# Designing a minibinder for a DOMON-like protein

Our target was the DOMON-like domain-containing protein from Parasphingorhabdus.

Target sequence: MNSEIDPKAYSENSWSLFCHPDHPADRIEAITVSQEWTESGQLWLRYHIDGELNAISTPDPANGERRDNLWQTTCCELFVRIPGDEAYGEYNFSPSSQWAAYQFSAFRKDMANMEVPGVPEIYCDASETHLALETTLLLPERFDNQDLKASFSVVIEEVDGPKSFWAVAHPAGVPEFHHRDCFSADLKASKAL

Starting binder: MRRSVYEWLKEVILEWARARGLAAEVRRLFDQIVRFRYKRRNNELTIRVTLADGSSIEIIIRL

Computed backbone of the complex, before any changes:
């Protein structure tokens, strides 16, 4: 499918996510992730979900605190790895403003809370035909000043409907966002000085 | 059952409005809303509502 892909979907700063074929969405049409580095060197991400806003289920708004199990409903995710390392980090961002960050020594190994330099800021915007989540965060210092491998994924829970699993890549089998083959997005080192 | 982000935003705004005697006025605005933008920081929920005429209203709610 690479030769028919919209150039905007494969720009350095933007990716289209693919819905896992075994878990089709009903009222969600497309998901795009955009990335930039802010002038201060923070990572900015925008997950844009095209679909019926009324179809997208989320938990109620909460304090912007760390919370486990956010993936059980609509949730945006970032995976980040230093090229060549087996270890990686995972962030979960909820439309409720709650978040989580975990570190792993290898595929799903030694999961622990990841220390973060600060709480990710989460903004959401919505219309009848979209929901978007924006976040600004500073990655742990070990990720500084180098190109990174990343994966983006979104779990969508539809009101009275299916769950769907969206990612930059899907290996064979069940949805598995942690799979090494999903780390196909290149995040070039920040240009900010 | 979980509800849509749209329904809980409207309910939060309506509760804020009821406490201030503005529920009827706020319900009329819902028909004109084309976009929400919101964030939660500490105990405050900030909601910017964009209306069909392009104007915006910002509501700050303590939760």
């Amino acid at each position: 499918m690479n030769s028919e892909i919209d150039p905007k979907a494969y720009s350095e700063n933007s990716w289209s996510l693919f819905c896992h074929p075994d878990h089709p969405a009903d009222r969600i049409e497309a998901i795009t992730v955009s990335q930039e580095w802010t002038e201060s060197g923070q990572l900015w991400l925008r997950y844009h979900i095209d679909g019926e806003l009324n179809a997208i289920s989320t938990p109620d708004p909460a304090n912007g605190e760390r919370r486990d199990n956010l993936w059980q409903t609509t949730c945006c995710e970032l995976f980040v790895r230093i090229p060549g390392d087996e270890a990686y980090g995972e962030y979960n961002f909820s439309p409720s403003s709650q978040w989580a960050a975990y570190q792993f020594s290898a595929f799903r190994k030694d999961m622990a809370n990841m220390e973060v330099p600060g709480v990710p800021e989460i903004y959401c915007d919505a219309s009848e035909t979209h929901l978007a989540l924006e976040t600004t965060l500073l990655l742990p210092e070990r990720f500084d000043n180098q190109d990174l491998k990343a994966s983006f994924s979104v779990v969508i829970e539809e009101v009275d409907g299916p769950k769907s699993f969206w990612a930059v890549a899907h290996p064979a089998g069940v949805p598995e966002f942690h799979h090494r083959d999903c780390f196909s997005a290149d995040l070039k080192a920040s240009k900010a000085l | 059952m979980r509800r849509s982000v749209y329904e809980w935003l409207k309910e939060v705004i309506l509760e804020w409005a009821r406490a201030r005697g503005l529920a009827a006025e706020v319900r009329r605005l819902f028909d004109q809303i084309v976009r929400f933008r919101y964030k939660r920081r500490n105990n405050e929920l900030t909601i910017r509502v964009t209306l069909a005429d392009g104007s915006s209203i910002e509501i700050i709610i303590r939760l």

Nothing here was measured: the structures were predicted, and every outcome was computed from them.

## The binder's first strand and nearby contacts

We began with R40M, on the binder's first strand. R40 lay against target A62, N63 and S97, hydrogen bonding to N63 and the A62 backbone. The mutant scored far above the start and became the template, the design that further mutations were made on. M40 kept those neighbors, added target P61 and formed a backbone hydrogen bond to S97. A nonpolar side chain probably suited the proline ring better than a charged one.

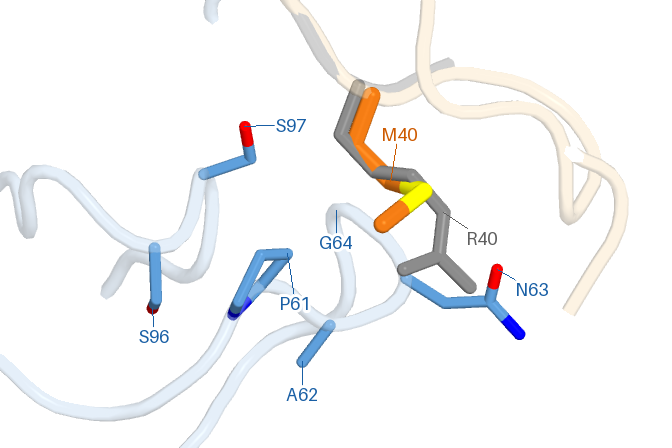
R40M near target P61, A62, N63 and S97, with the old side chain gray, the new one orange and target residues blue. Throughout, dashed lines are the polar contacts of just the one model drawn; the description keeps to bonds found in a majority of the models.

Next came R37H. Binder R37 touched target Y123 and formed salt bridges with D125 and E134, but also sat near the target's positive R46. This mutant scored level with the template and was dropped. Histidine still met Y123 and D125, and relief from repulsion may have offset the lost salt bridges.

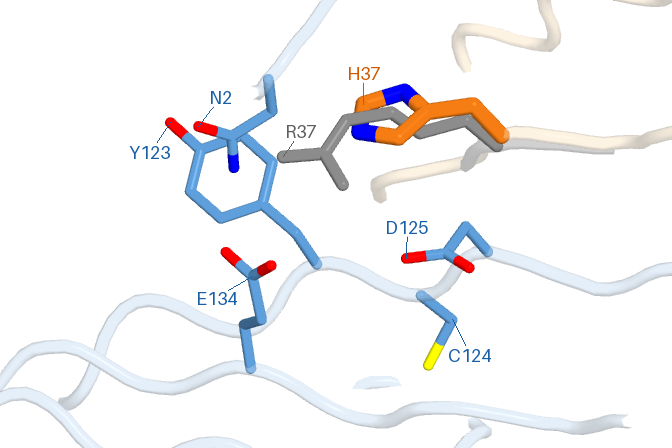
R37H beside target Y123, D125 and E134.

Y6F/K39N changed both helix and strand. Binder Y6 rested on target L53 and N54, while K39 hydrogen bonded to target Y123. The pair was computed to be favorable and was carried forward. F6 stayed on L53, N39 stayed on Y123 without the hydrogen bond, and binder S4 gained one to N54. Neither the hydroxyl nor the charge seemed necessary, though we could not credit either mutation alone.

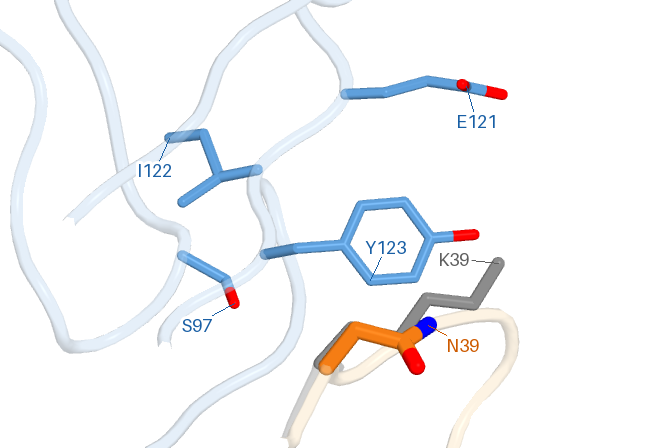
K39N near target E121, I122 and Y123.

In the loop after the strand, N43G removed a side chain that hydrogen bonded to target N63. It was computed to be neutral, so the template stood. Glycine retained a backbone hydrogen bond to N63, which may have been enough.

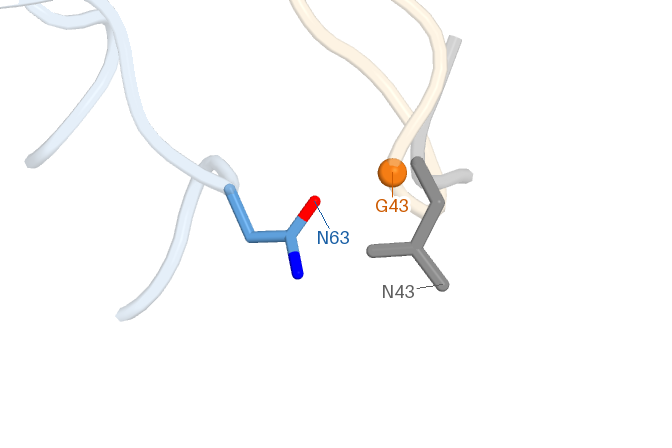
N43G beside target N63.

## The strand facing target Y123 to S127

With R35K/F36V we changed two neighbors. Binder R35 by now only grazed target A126, S127 and H130, and F36 paired its backbone with that of A126. The mutant scored about the same and was set aside. K35 reached target D125, while V36 kept the backbone pairing, which evidently needed no aromatic ring.

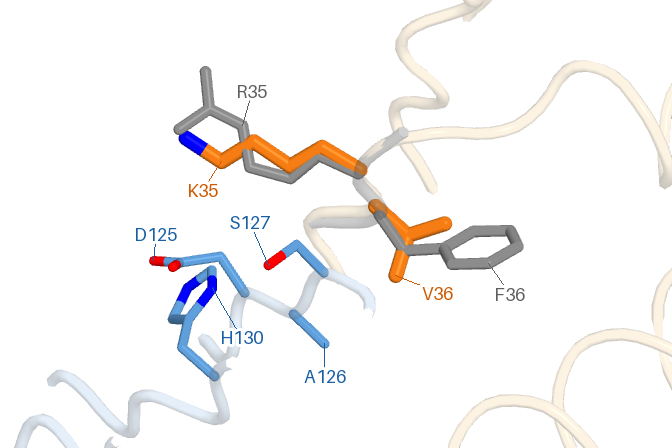
R35K/F36V near target D125, A126, S127 and H130.

Then came Y38P. Binder Y38 lay against target P61 and C124, hydrogen bonded to the P95 backbone, and paired its own backbone with C124. Proline scored far below the template, and the binder could not be placed with confidence. Lacking an amide hydrogen, proline probably disrupted the strand pairing, besides removing the tyrosine's contacts.

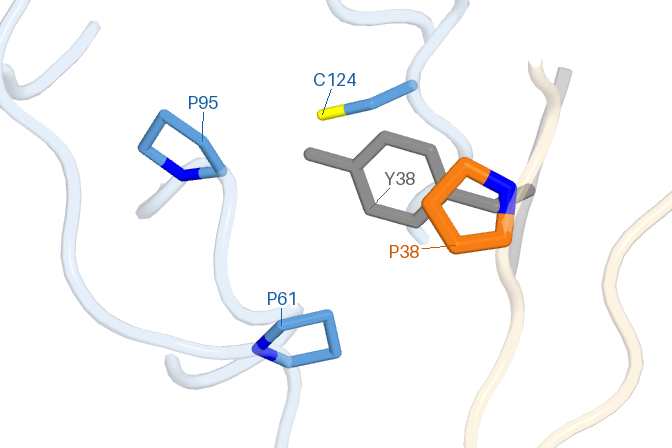
Y38P among target P61, P95 and C124.

R35S shortened the arginine that skimmed target A126, S127 and H130. The computed effect was negligible, and we kept the template. Serine settled against S127, and it appeared that the long, charged side chain had contributed little.

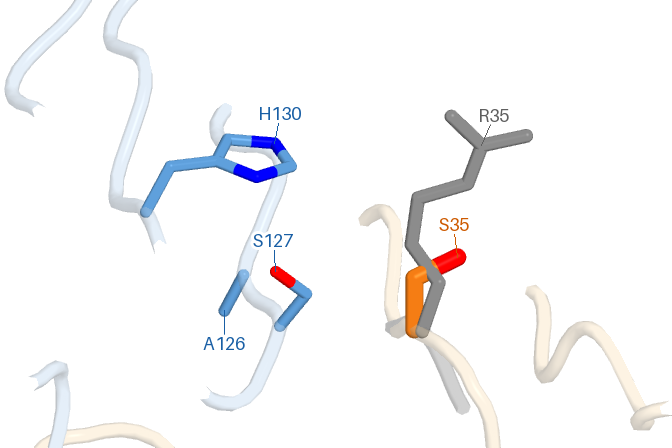
R35S beside target A126, S127 and H130.

R2K/R35V changed that same loosely engaged R35 along with R2, which formed a salt bridge from the binder's opening loop to target E157. The mutant scored on a par with the template and was not adopted. Lysine preserved the charge and the bridge. Valine met target D125, A126 and S127, with no evident benefit.

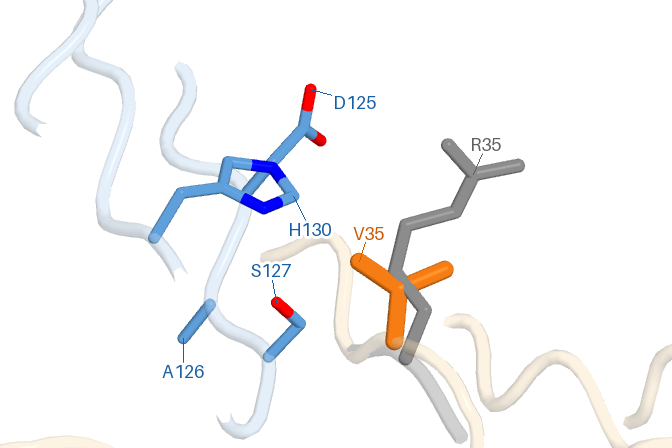
R35V near target D125, A126, S127 and H130.

In R37E/Y38T, we replaced the arginine that bridged to target D125 and E134 and the tyrosine that touched target P61, P95 and C124. This was computed to be strongly unfavorable. E37 hydrogen bonded to target Y123 but put a negative charge beside D125, and T38 retained only the backbone pairing. Repulsion and the missing ring could both have contributed.

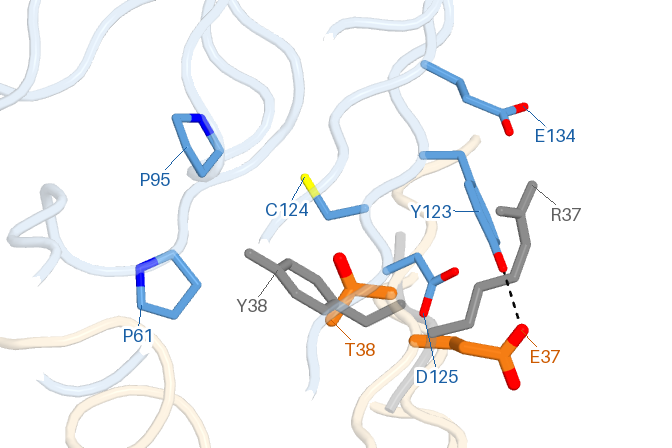
R37E/Y38T with target P61, P95, Y123, C124, D125 and E134.

## The two ends of the strand

V34H/N39L/M40Q spanned the strand. Binder V34 brushed target A126, S127 and E128, N39 leaned on target Y123, and M40 covered target P61 and A62. The mutant scored far below the template. H34 remained peripheral, L39 touched target E121 and Y123, and Q40 left P61, meeting target N63 and hydrogen bonding to the A62 and G64 backbones. Binder R37 also lost its salt bridges. Glutamine, like the original arginine, may have been too polar here, but its effect was not isolated.

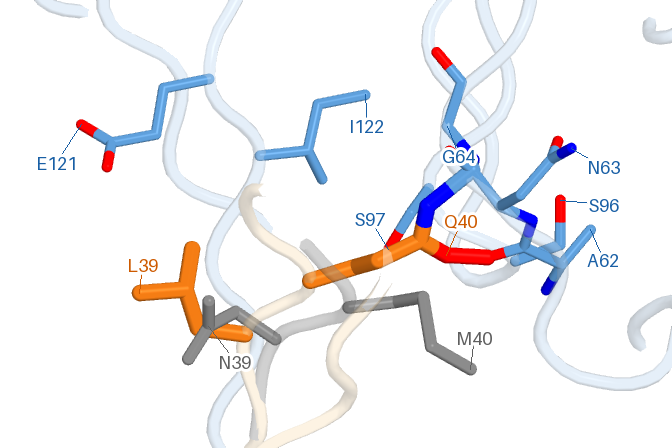
M40Q and N39L near target A62, N63, G64 and E121.

R41K altered the binder arginine that formed a salt bridge with target E121. It scored neither above nor below the template, which stayed. Lysine hardly reached E121, suggesting that the bridge was dispensable. Binder Y38 also slipped off target P61 at no apparent cost.

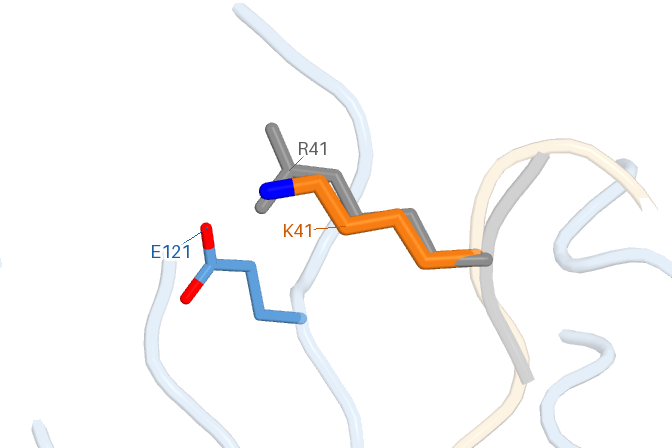
R41K beside target E121.

V34L/Y38F/R41L combined changes to the peripheral V34, the tyrosine bonded to target P95, and the arginine paired with target E121. The combination was computed to be unfavorable. L34 stayed marginal, and L41 found no lasting partner. F38 held on to target C124 but lost P61 and the bond to P95. Since the E121 bridge and P61 contact had just proved expendable, the missing hydroxyl was a plausible cause, although the leucines could not be excluded.

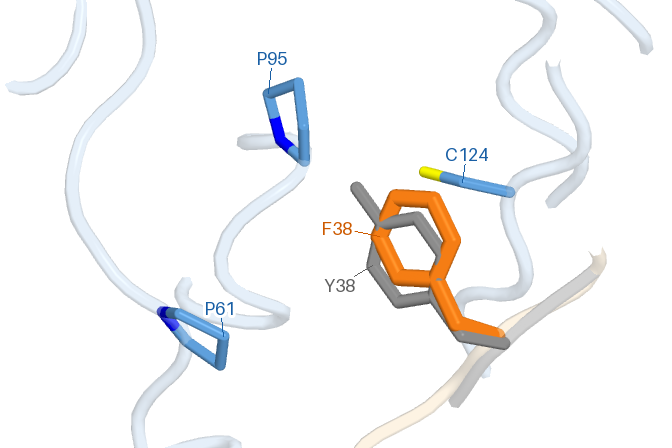
Y38F among target P61, P95 and C124.

V34I changed only the valine at the fringe of target A126, S127 and E128. The mutant scored much like the template and was left behind. Isoleucine made equally little contact, presumably because this position lay at the edge of the interface.

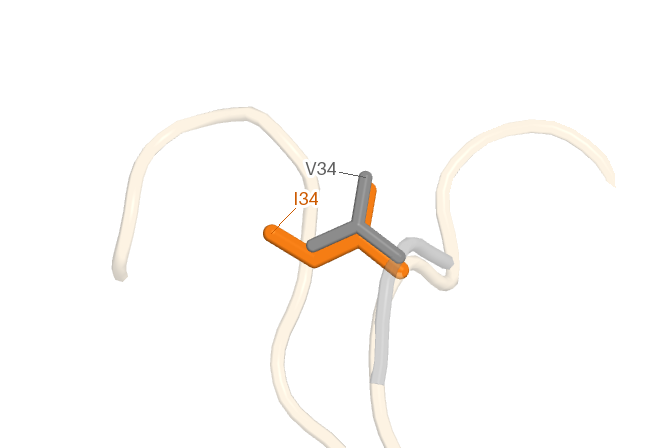
V34I, with no target residue close enough to be drawn.

## The opening loop, the helix and the patch at target D125

R2K/W8Y/R35H involved three regions. Binder R2 paired with target E157, W8 in the helix lay on target D60 and P61, and R35 made only glancing contact around target S127. This mutant scored above the template and replaced it. K2 and Y8 kept their predecessors' partners, H35 packed against target D125 and hydrogen bonded to it, and binder F6 reached target A126. The new bond or the smaller ring at position 8 might have helped, but neither was tested alone.

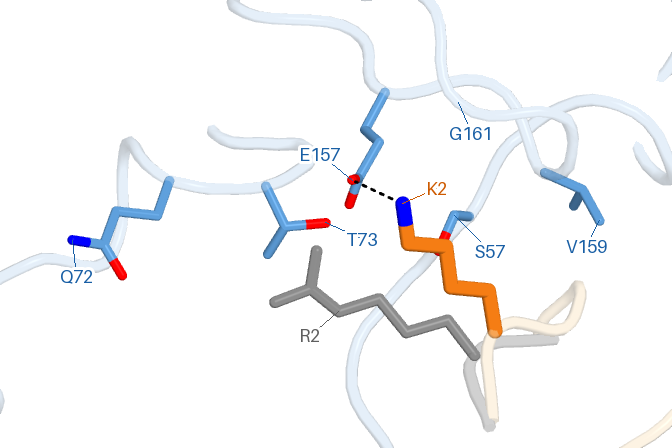
R2K near target T73, E157 and V159.

H35K/R37H then replaced both the histidine bonded to target D125 and the arginine bridging to D125 and E134. It scored below the template. K35 shifted to target S127, while H37 touched target Y123 and hydrogen bonded to D125, without the salt bridges. K35 and H37 had each been tolerated in earlier backgrounds, so the cost may have come from disturbing both partners of D125 together.

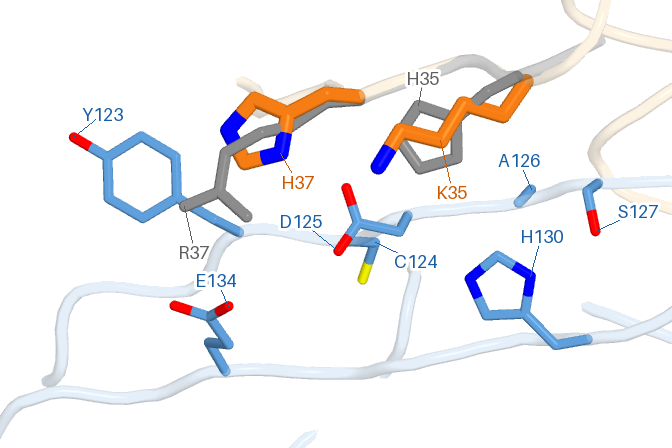
H35K/R37H near target Y123, D125, S127 and E134.

H35V changed that D125-bonded histidine while leaving binder R37 in place. The mutation was computed to be neutral and was not kept. Valine lay against target D125, A126 and S127, so either packing compensated or the hydrogen bond had mattered little.

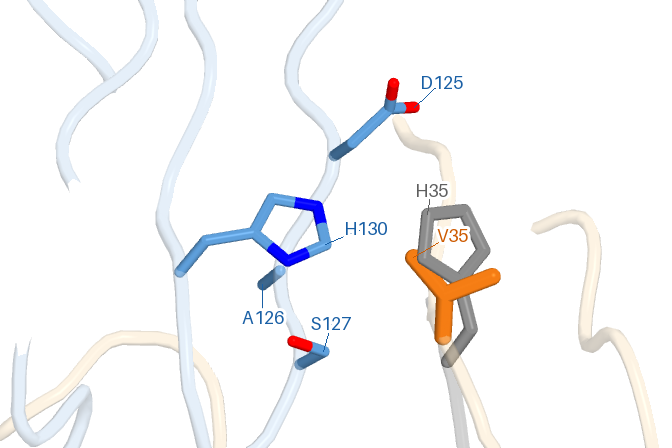
H35V beside target D125, A126, S127 and H130.

## The whole interface

The best design carried R2K/Y6F/W8Y/R35H/K39N/R40M. It scored far above the start, and its interface was predicted with confidence.

Final binder: MKRSVFEYLKEVILEWARARGLAAEVRRLFDQIVHFRYNMRNNELTIRVTLADGSSIEIIIRL

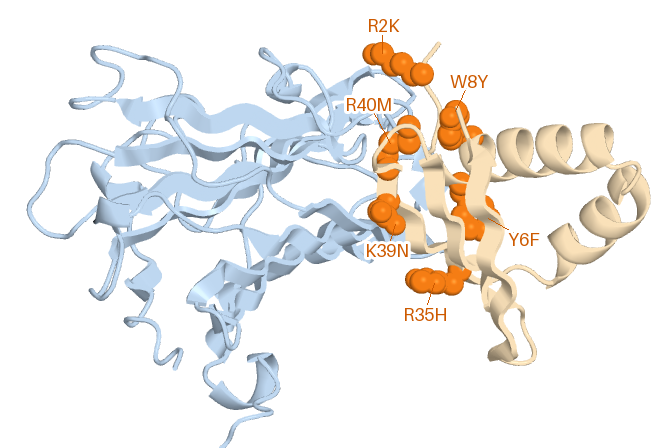
The final complex, with the target pale blue, the binder pale orange and side chains that differ from the start as orange spheres.

So what did this target want? The predictions favored a binder strand whose backbone paired with target A126 and C124 through positions 36 and 38. They preferred tyrosine at 38, its hydroxyl within reach of target P95, and methionine at 40 against target P61, the clearest single gain. Arginine at 37 complemented target D125 and E134, although histidine was tolerated in one background.

Around that strand, the favored design had a positive residue at binder position 2 for target E157, aromatic rings at 6 and 8 for target L53 and P61, and asparagine at 39 against target Y123. Binder positions 34, 35, 41 and 43 each accepted a substitution with little effect. The predictions argued against proline at 38 and, on evidence from combined mutations only, against losing that tyrosine's ring or hydroxyl, placing a negative charge at 37, or putting glutamine at 40.